# Nanobody substitutions at the surface of a DUF4160 protein

The target was a DUF4160 domain-containing protein from Pseudomonadota, and the binder was a 118-residue nanobody.

Target sequence: MSPVVFRHRGYRFLFYANEGTPREPPHIHVIKDHIDAKFWLWPDVSLAYNDGFDARIVRKLIPIIEAQRGTIERAWNDFFGEAD

Starting nanobody: QVQLVESGGGLVQAGGSLRLSCAASRSISSLGFMGWYRQAPGKQRELVADIYRNGRTKYADSVKGRFTIARDNAKNTAYLQMNSLKPEDTAVYYCNALDYAEGGTDLWGQGTQVTVSS

A model of the two together, with the target as the first chain:
């Protein structure tokens, strides 16, 4: 099961269960309409992978993810337990 | 909608102790991390302590060694034991949790006042 960390305007922001092993940097997936994108959280929110969102959508997602950085990091630690 | 219910705040002398409780208003199995923030007058809200579903904890440097967070996952309740209280611990303390079952709902309590007199 892929836990949803939060939602915004029909987008789901979630983790896939196996992505914290081995130790990748903290990240979040964004899903809508079967389209998947992955964003790194450090040092700034940046696109890692995009399977079909256009560039305007990606630019709008970045500040949404930045606003939720604290929640995402706490949920990451809850699921994966990554040390500093 | 699930609500967090806080209890245990109050007035205490410096060096004293208080124990805060935070429970979900209904039983839920999907509640994720739980934690405590505090906000003093004129200051920004700061994270005090987190506890994760597996029992791991994190603390702000200002409370390490004095505060202990604990969690009863069966009751979806977190406890914050605050020992050796100082006047600078005076703040409204807010419980916070993430409910994964509601698509990642960020839950907040109404806050409980902690006042430490010198």
């Amino acid at each position: 099961m892929s836990p949803v960390v939060f939602r915004h305007r029909g987008y789901r922001f979630l983790f896939y269960a196996n992505e914290g092993t081995p130790r990748e940097p903290p990240h979040i997936h964004v899903i809508k309409d079967h389209i998947d994108a992955k964003f790194w959280l450090w040092p700034d929110v940046s696109l890692a992978y995009n399977d079909g969102f256009d560039a305007r959508i990606v630019r709008k997602l970045i500040p949404i993810i930045e606003a939720q950085r604290g929640t995402i990091e706490r949920a990451w630690n809850d699921f994966f337990g990554e040390a500093d | 909608q699930v609500q967090l219910v806080e209890s245990g705040g109050g007035l205490v002398q410096a060096g004293g102790s208080l124990r805060l409780s935070c429970a979900a208003s209904r039983s839920i199995s999907s509640l994720g991390f739980m934690g405590w923030y505090r906000q003093a007058p004129g200051k920004q809200r700061e994270l005090v302590a987190d506890i994760y579903r597996n029992g791991r904890t994190k603390y702000a440097d200002s409370v390490k060694g004095r505060f202990t967070i604990a969690r009863d996952n069966a009751k979806n309740t977190a406890y914050l034991q605050m020992n050796s209280l100082k006047p600078e611990d005076t703040a409204v303390y807010y419980c916070n949790a993430l409910d994964y079952a509601e698509g990642g709902t960020d839950l907040w309590g109404q806050g409980t006042q902690v006042t430490v007199s010198s």

The site comprised the target's helical stretch from T71 to F79, the tail following it, and an N-terminal segment from P3 to R7. Numbering is sequential along each chain, not by an antibody scheme. No nanobody was made or assayed, and all structures and binding outcomes are computed predictions.

Each round was built on and compared with the baseline, the best design up to that point. Substitutions always refer to the binder and came in pairs, so individual effects remain inferences.

## 1. D50→E/N96→L

The predicted consequence of D50→E/N96→L was much weaker binding. Binder D50 in CDR2 had formed a salt bridge with target R74, and N96 in CDR3 had hydrogen-bonded to the same arginine. The variant had no reliable pose. Glutamate retains the charge at greater length, whereas leucine cannot replace the amide's hydrogen bond.

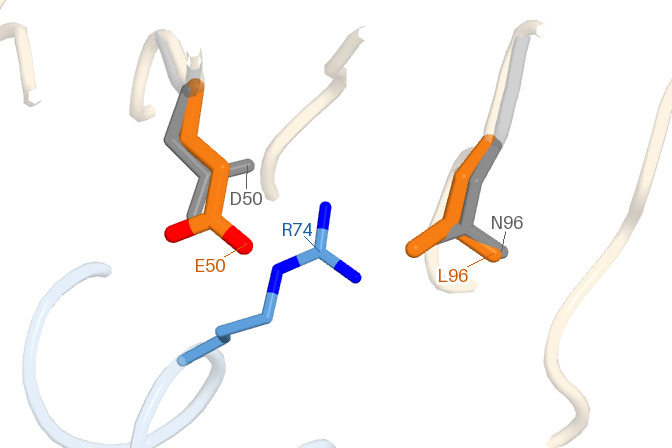
D50→E/N96→L overlaid on the baseline pose beside target R74, with old side chains gray, new ones orange and target residues blue. Throughout, dashed lines are the polar contacts of just the one model drawn; the text goes by what most predictions agree on, which may be fewer bonds.

## 2. Y100→Q/G103→L

Modelled affinity following Y100→Q/G103→L was far lower. In CDR3, Y100 had hydrogen-bonded to target D78 and rested against F79, while G103 grazed the target's V4–R7 segment. The variant could not be placed confidently. Glutamine is polar but lacks a ring, so lost aromatic packing may have contributed.

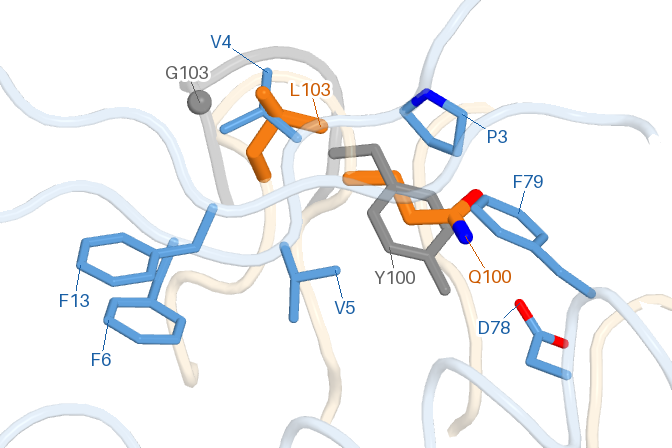
Y100→Q/G103→L overlaid on the baseline pose, near target P3–F6, D78 and F79.

## 3. L98→F/Y100→M

When L98→F/Y100→M was applied, predicted binding went down. L98 in CDR3 had only brushed target V5, T71 and A75, and the new arrangement was uncertain. Methionine at position 100 kept hydrophobic character but gave up the hydroxyl suited to target D78, a plausible cost.

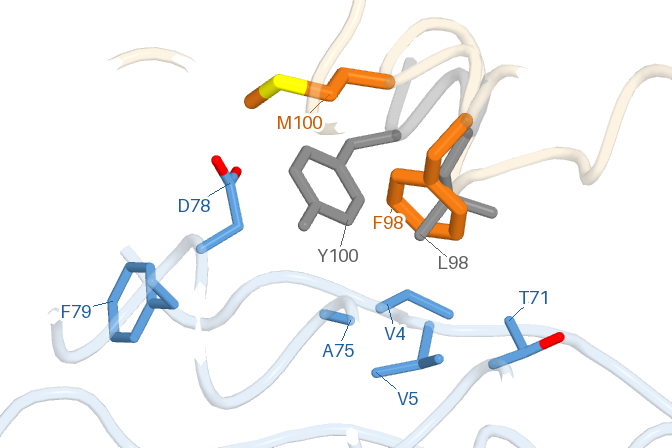
L98→F/Y100→M with target V5, T71, A75, D78 and F79.

## 4. Y52→K/N96→W

For Y52→K/N96→W, computed affinity was severely compromised. Y52 in CDR2 had lain against target N77 and D78, and N96 had bonded to target R74. No dependable pose emerged. Lysine brought positive charge near that arginine and tryptophan replaced a small acceptor with bulk, either of which could be unfavorable.

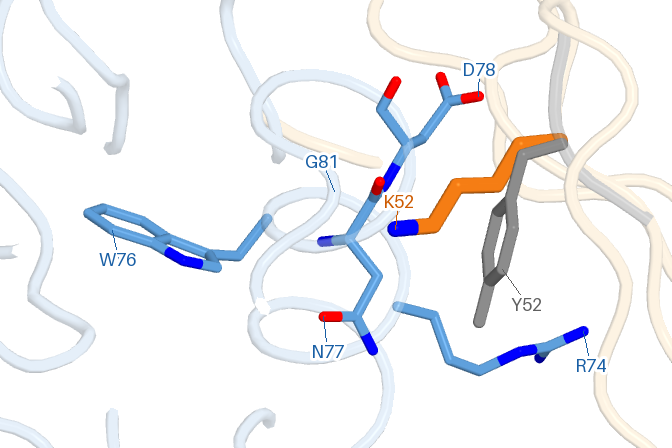
Y52→K overlaid on the baseline pose, with target R74, N77 and D78.

## 5. F33→S/R56→T

F33→S/R56→T weakened predicted binding. The CDR1 ring of F33 had covered target R74, A75 and D78, while R56 in CDR2 bonded to the target's N77 backbone and touched G81. The variant's placement was unresolved, but both shorter side chains offered less surface for packing.

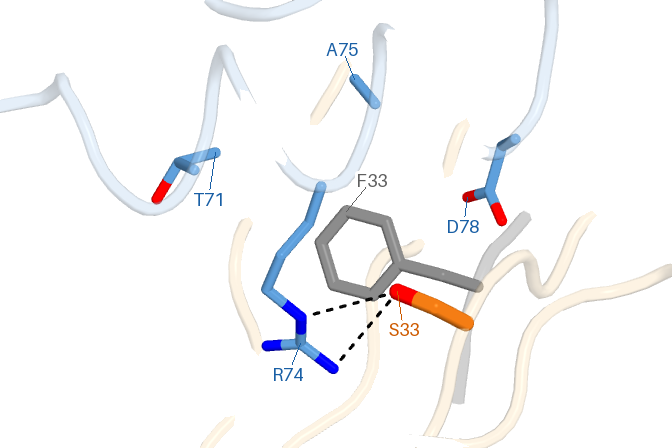
F33→S with target T71, R74, A75 and D78.

## 6. F33→W/G103→L

Predicted affinity after F33→W/G103→L was much lower. Both substitutions added bulk, one where F33 already met the target helix and the other where G103 skirted the target strand. Crowding was possible, though without a trustworthy pose the cause stayed open.

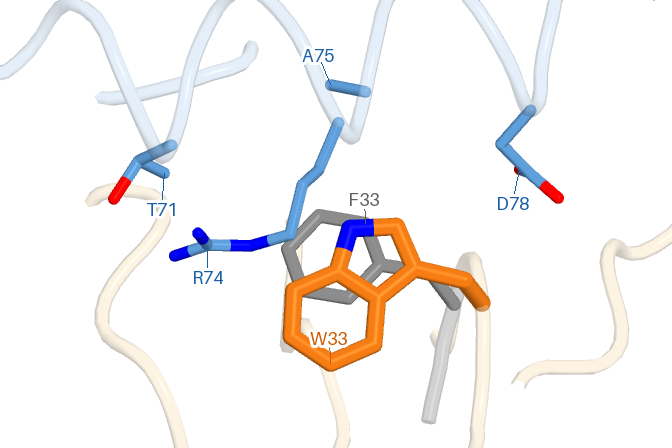
F33→W with target T71, R74, A75 and D78.

## 7. N54→S/R56→M

With N54→S/R56→M in CDR2, modelled binding went up. N54 had made no steady contact, whereas S54 lightly touched target N77 and G81–A83. M56 packed against target N77 in place of the arginine's backbone hydrogen bond and G81 contact.

Elsewhere, the binder's F33 backbone gained a hydrogen bond to target D78, and binder T57 bonded to target D84 through both backbone and side chain. The smaller serine and uncharged methionine may have let CDR2 settle against the tail. This variant became the baseline.

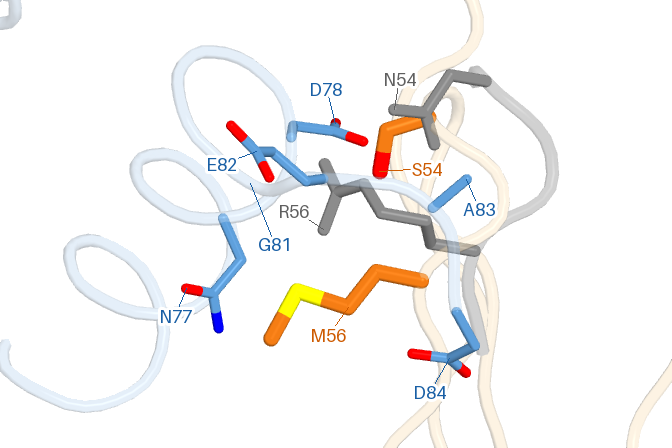
N54→S/R56→M with target N77, D78 and G81–D84.

## 8. L98→Y/T105→S

Predicted affinity for L98→Y/T105→S was greatly improved. Where leucine had grazed target V5 and A75, Y98 hydrogen-bonded to the V5 backbone and packed against T71, linking strand and helix. Position 105 in CDR3 made no steady contact before or after, which made tyrosine the likelier contributor.

Binder S54 also gained a bond to the target's N77 backbone, binder G55 formed a backbone bond with target D84, and binder Y100 reached target V5. Both substitutions were carried forward.

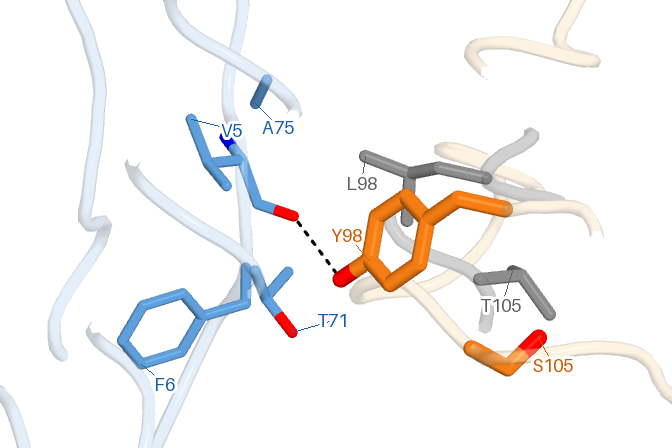
L98→Y/T105→S with target V5, F6, T71 and A75.

## 9. S54→N/M56→R

The modelled consequence of S54→N/M56→R was weakened binding. S54 had bonded to the target's N77 backbone, but N54 only brushed G81 and E82. R56 lay against target E82 instead of N77 and G81. The binder's G55 bond to target D84 and its Y100 contact with V5 disappeared, although Y98 gained packing on V5. This reversal supported the round 7 pair without separating its members.

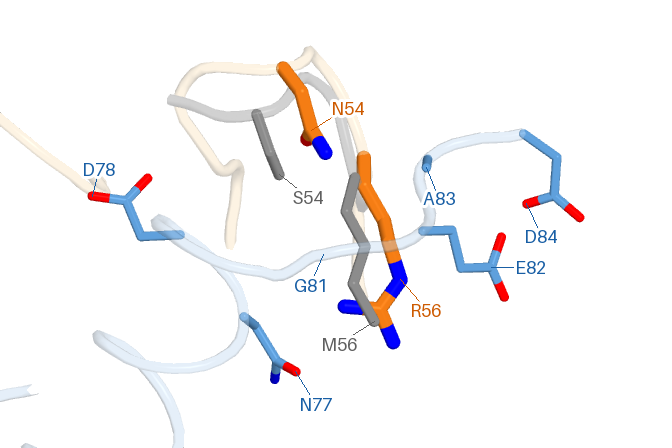
S54→N/M56→R with target N77, D78 and G81–D84.

## 10. Y52→F/G103→M

Computed affinity following Y52→F/G103→M was essentially unchanged. F52 kept the ring's packing against target R74, N77 and D78 but lost the hydrogen bond to N77. M103 packed against target R7 and bonded to its backbone, where glycine had made only slight contact, and the binder's E102 backbone also bonded to R7. Either the hydroxyl mattered little or these gains offset its loss. The baseline was retained.

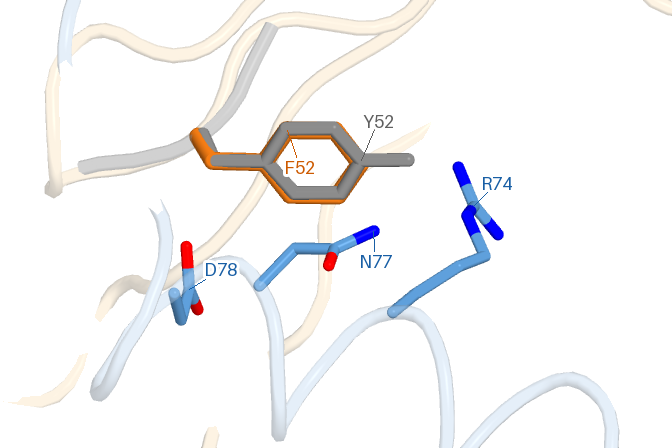
Y52→F with target R74, N77 and D78.

## 11. G32→K/G55→Y

When G32→K/G55→Y was introduced, predicted binding dropped sharply. G32 in CDR1 had grazed target D78, and G55 in CDR2 had shared a backbone hydrogen bond with target D84. The variant lacked a credible pose. Glycine permits tight turns and close approach, which large side chains may have prevented.

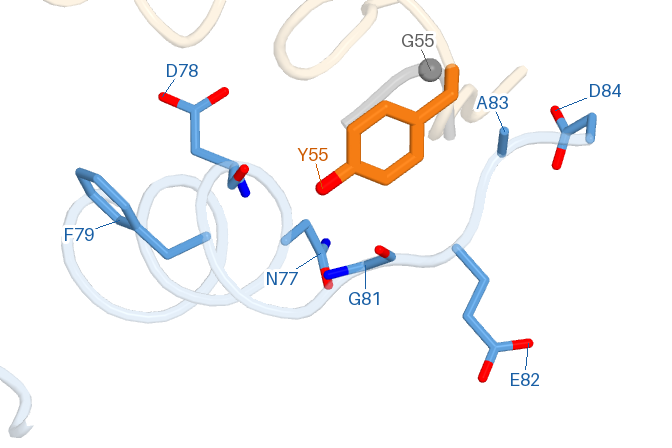
G55→Y overlaid on the baseline pose, with target N77–F79 and G81–D84.

## 12. Y52→N/Y100→W

Modelled affinity for Y52→N/Y100→W was heavily compromised. Y52 had spanned target R74, N77 and D78, while Y100 lay against V5, A75 and F79 and bonded to D78. The new contacts could not be established. Asparagine removed a broad packing face, and tryptophan, though aromatic, differs from tyrosine in size and donor position.

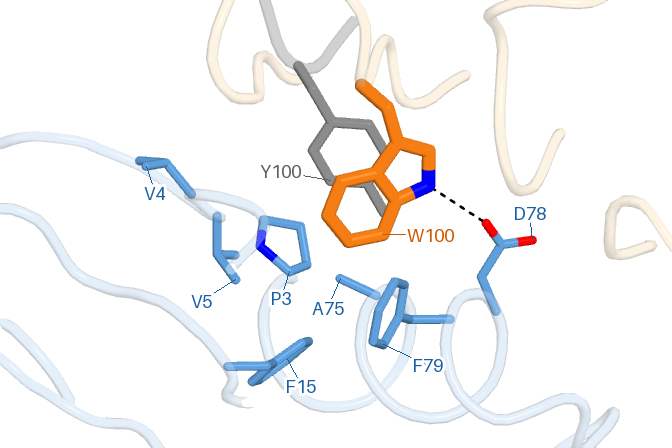
Y100→W with target P3–V5, A75, D78 and F79.

## 13. D50→G/A101→G

D50→G/A101→G strengthened predicted binding. G50 gave up the salt bridge with target R74, but binder D106 in CDR3 formed one instead. Position 101, also in CDR3, had no steady contact in either form. Binder F33 lost packing on target A75 and D78, and G55 lost its bond to target D84.

The contacts did not clearly explain the gain, although removing D50 may have freed R74 to pair with D106. This variant became the baseline.

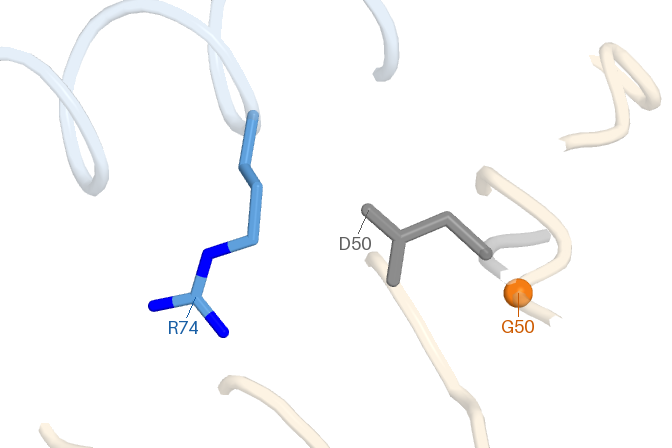
D50→G beside target R74.

## 14. M56→N/Y100→M

Predicted affinity following M56→N/Y100→M was far lower. M56 had rested on target N77, and Y100 now contacted target P3, V5, A75 and F79 as well as bonding to D78. No convincing pose was obtained. As in round 3, methionine probably could not reproduce tyrosine's combination of ring and hydroxyl, though the shorter residue at 56 may also have contributed.

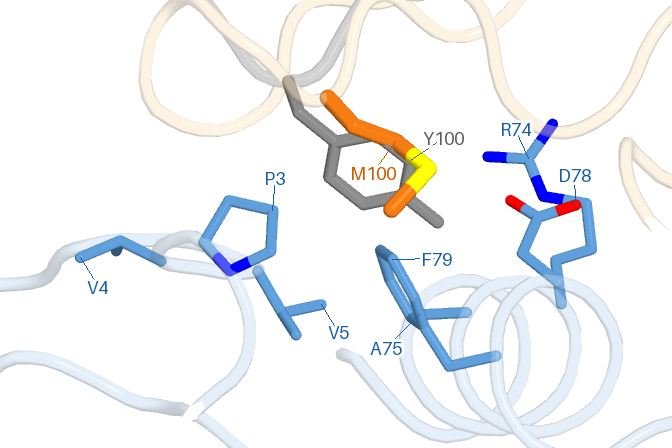
Y100→M overlaid on the baseline pose, with target P3–V5, A75, D78 and F79.

## 15. Y98→L/D106→L

With Y98→L/D106→L, computed binding fell steeply. Y98 had bonded to the target's V5 backbone and packed against T71 and R74, while D106 supplied the salt bridge to R74. The variant's orientation was uncertain, but leucine side chains could supply neither polar interaction.

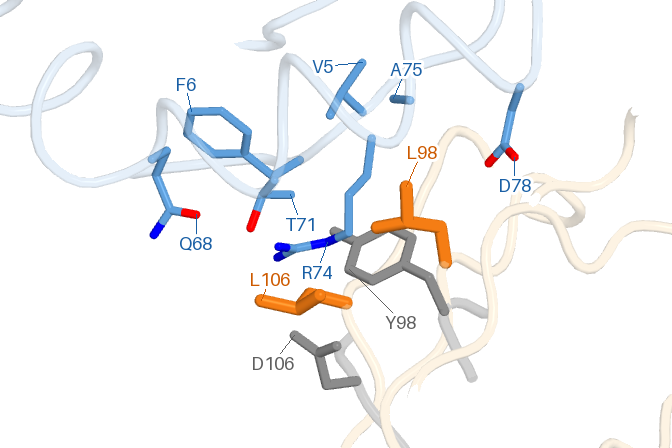
Y98→L/D106→L with target V5, T71, R74 and A75.

## 16. Y52→Q/G104→W

For Y52→Q/G104→W, predicted affinity was greatly reduced. Glutamine removed the ring lying across target R74, N77 and D78. Tryptophan added bulk in CDR3 where G104 had skimmed target V4 and V5. With no reliable placement, lost packing and crowding both remained possible.

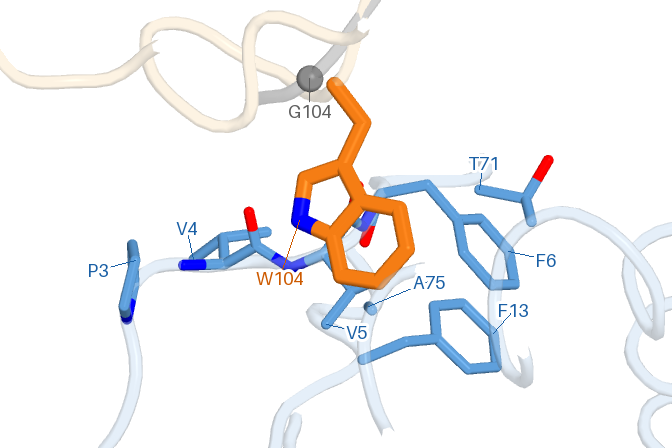
G104→W overlaid on the baseline pose, near target P3–F6, T71 and A75.

## 17. Y52→I/T57→L

The computed consequence of Y52→I/T57→L was much weaker binding. Y52 had covered the target helix, and T57 had bonded to target D84 through backbone and side chain. The pose was again unresolved. Leucine lacks threonine's hydroxyl, and branched isoleucine may be a poor substitute for a flat ring.

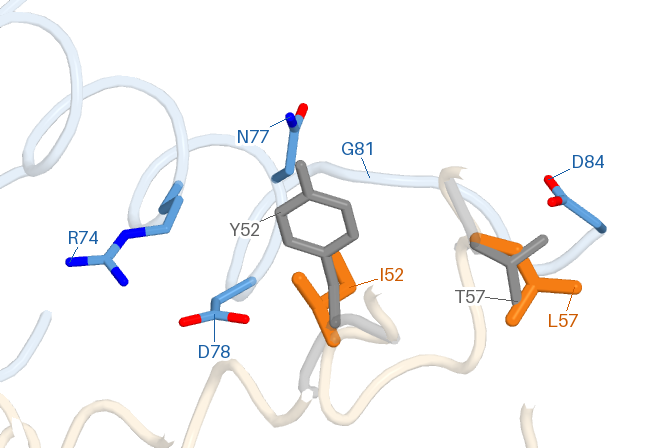
Y52→I/T57→L overlaid on the baseline pose, with target R74, N77, D78 and D84.

## 18. G32→Y/Y100→K

Modelled affinity after G32→Y/Y100→K was far lower, and the complex could not be predicted with confidence. Tyrosine filled the space where G32 had grazed target D78. Lysine at 100 could in principle pair with D78, but its charge seemed ill suited to target P3, V5, A75 and F79, the nonpolar residues that surrounded Y100.

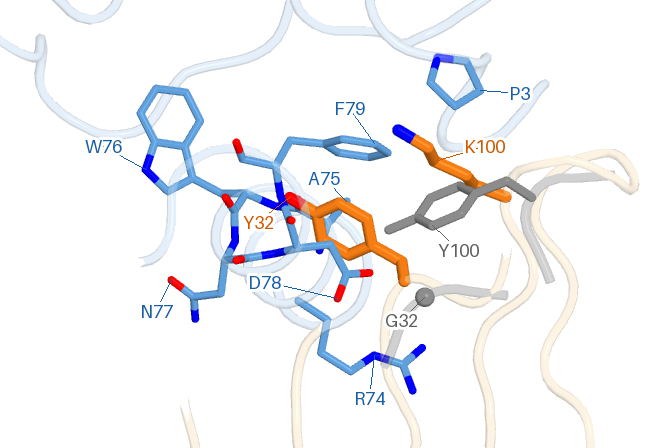
G32→Y/Y100→K overlaid on the baseline pose, with target P3 and R74–F79.

## 19. M56→R/Y98→L

When M56→R/Y98→L was applied, predicted binding went down markedly. R56 replaced methionine's packing on target N77 with hydrogen bonds to the N77 and E82 backbones. L98 touched target R74 and A75 but lost the V5 bond and T71 packing. Binder Y37 gained a bond to target R74 and D106 engaged T71, while Y52 lost contact with R74 and S54 lost its bonds to target N77 and D78. The new bonds apparently did not compensate for the losses at positions 54 and 98.

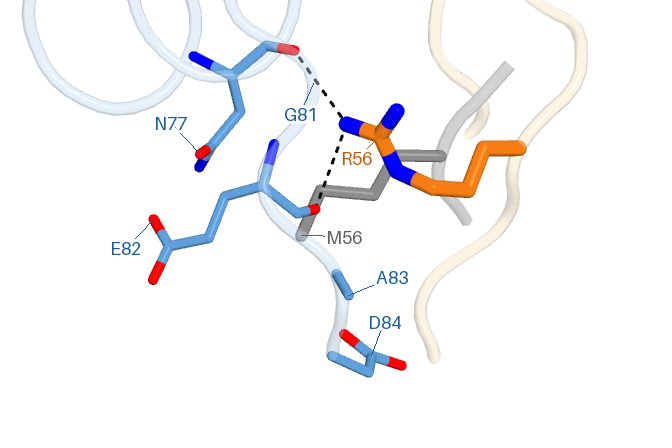
M56→R with target N77 and G81–D84.

## Final design and target preferences

The best design came from round 13 and carried D50→G/N54→S/R56→M/L98→Y/A101→G/T105→S. Its interface was modelled confidently, and its predicted binding was far stronger than that of the starting nanobody.

Final sequence: QVQLVESGGGLVQAGGSLRLSCAASRSISSLGFMGWYRQAPGKQRELVAGIYRSGMTKYADSVKGRFTIARDNAKNTAYLQMNSLKPEDTAVYYCNAYDYGEGGSDLWGQGTQVTVSS

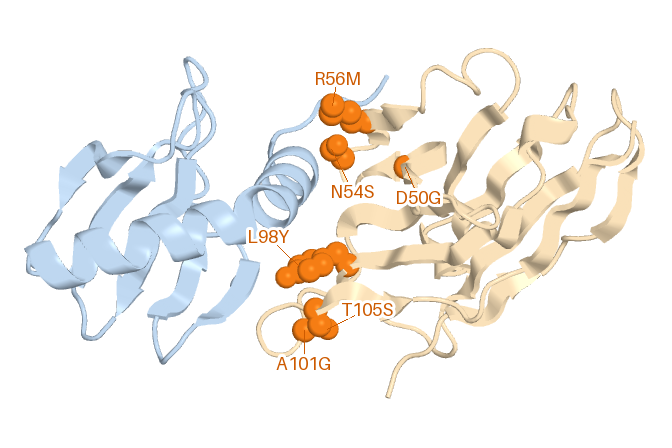
The final complex, with target pale blue, binder pale orange and side chains differing from the start as orange spheres.

The predictions favored aromatic side chains along the target helix. Binder Y98 linked target T71 and R74 to the V5 backbone, and Y100 combined nonpolar packing with a hydrogen bond to target D78. Binder F33 and Y52 both lay against target R74. Phenylalanine was tolerated at 52, at least alongside M103.

Target R74 was also served by a hydrogen-bond acceptor at binder position 96 and an acid at 106, with the acid at 50 dispensable. Toward the helix end and tail, the favored binder residues were a small serine at 54, an uncharged methionine at 56 and a hydroxyl-bearing threonine at 57. Binder R53 maintained contact with target D78 from start to finish.

The predictions disfavored variants that replaced F33, N96 or Y100, removed the ring at 52, restored leucine at 98 or arginine at 56, or put large side chains on binder glycines 32, 55 and 104. Because substitutions were paired, these cautions are firmest where the pattern recurred with different partners, especially at positions 52 and 100.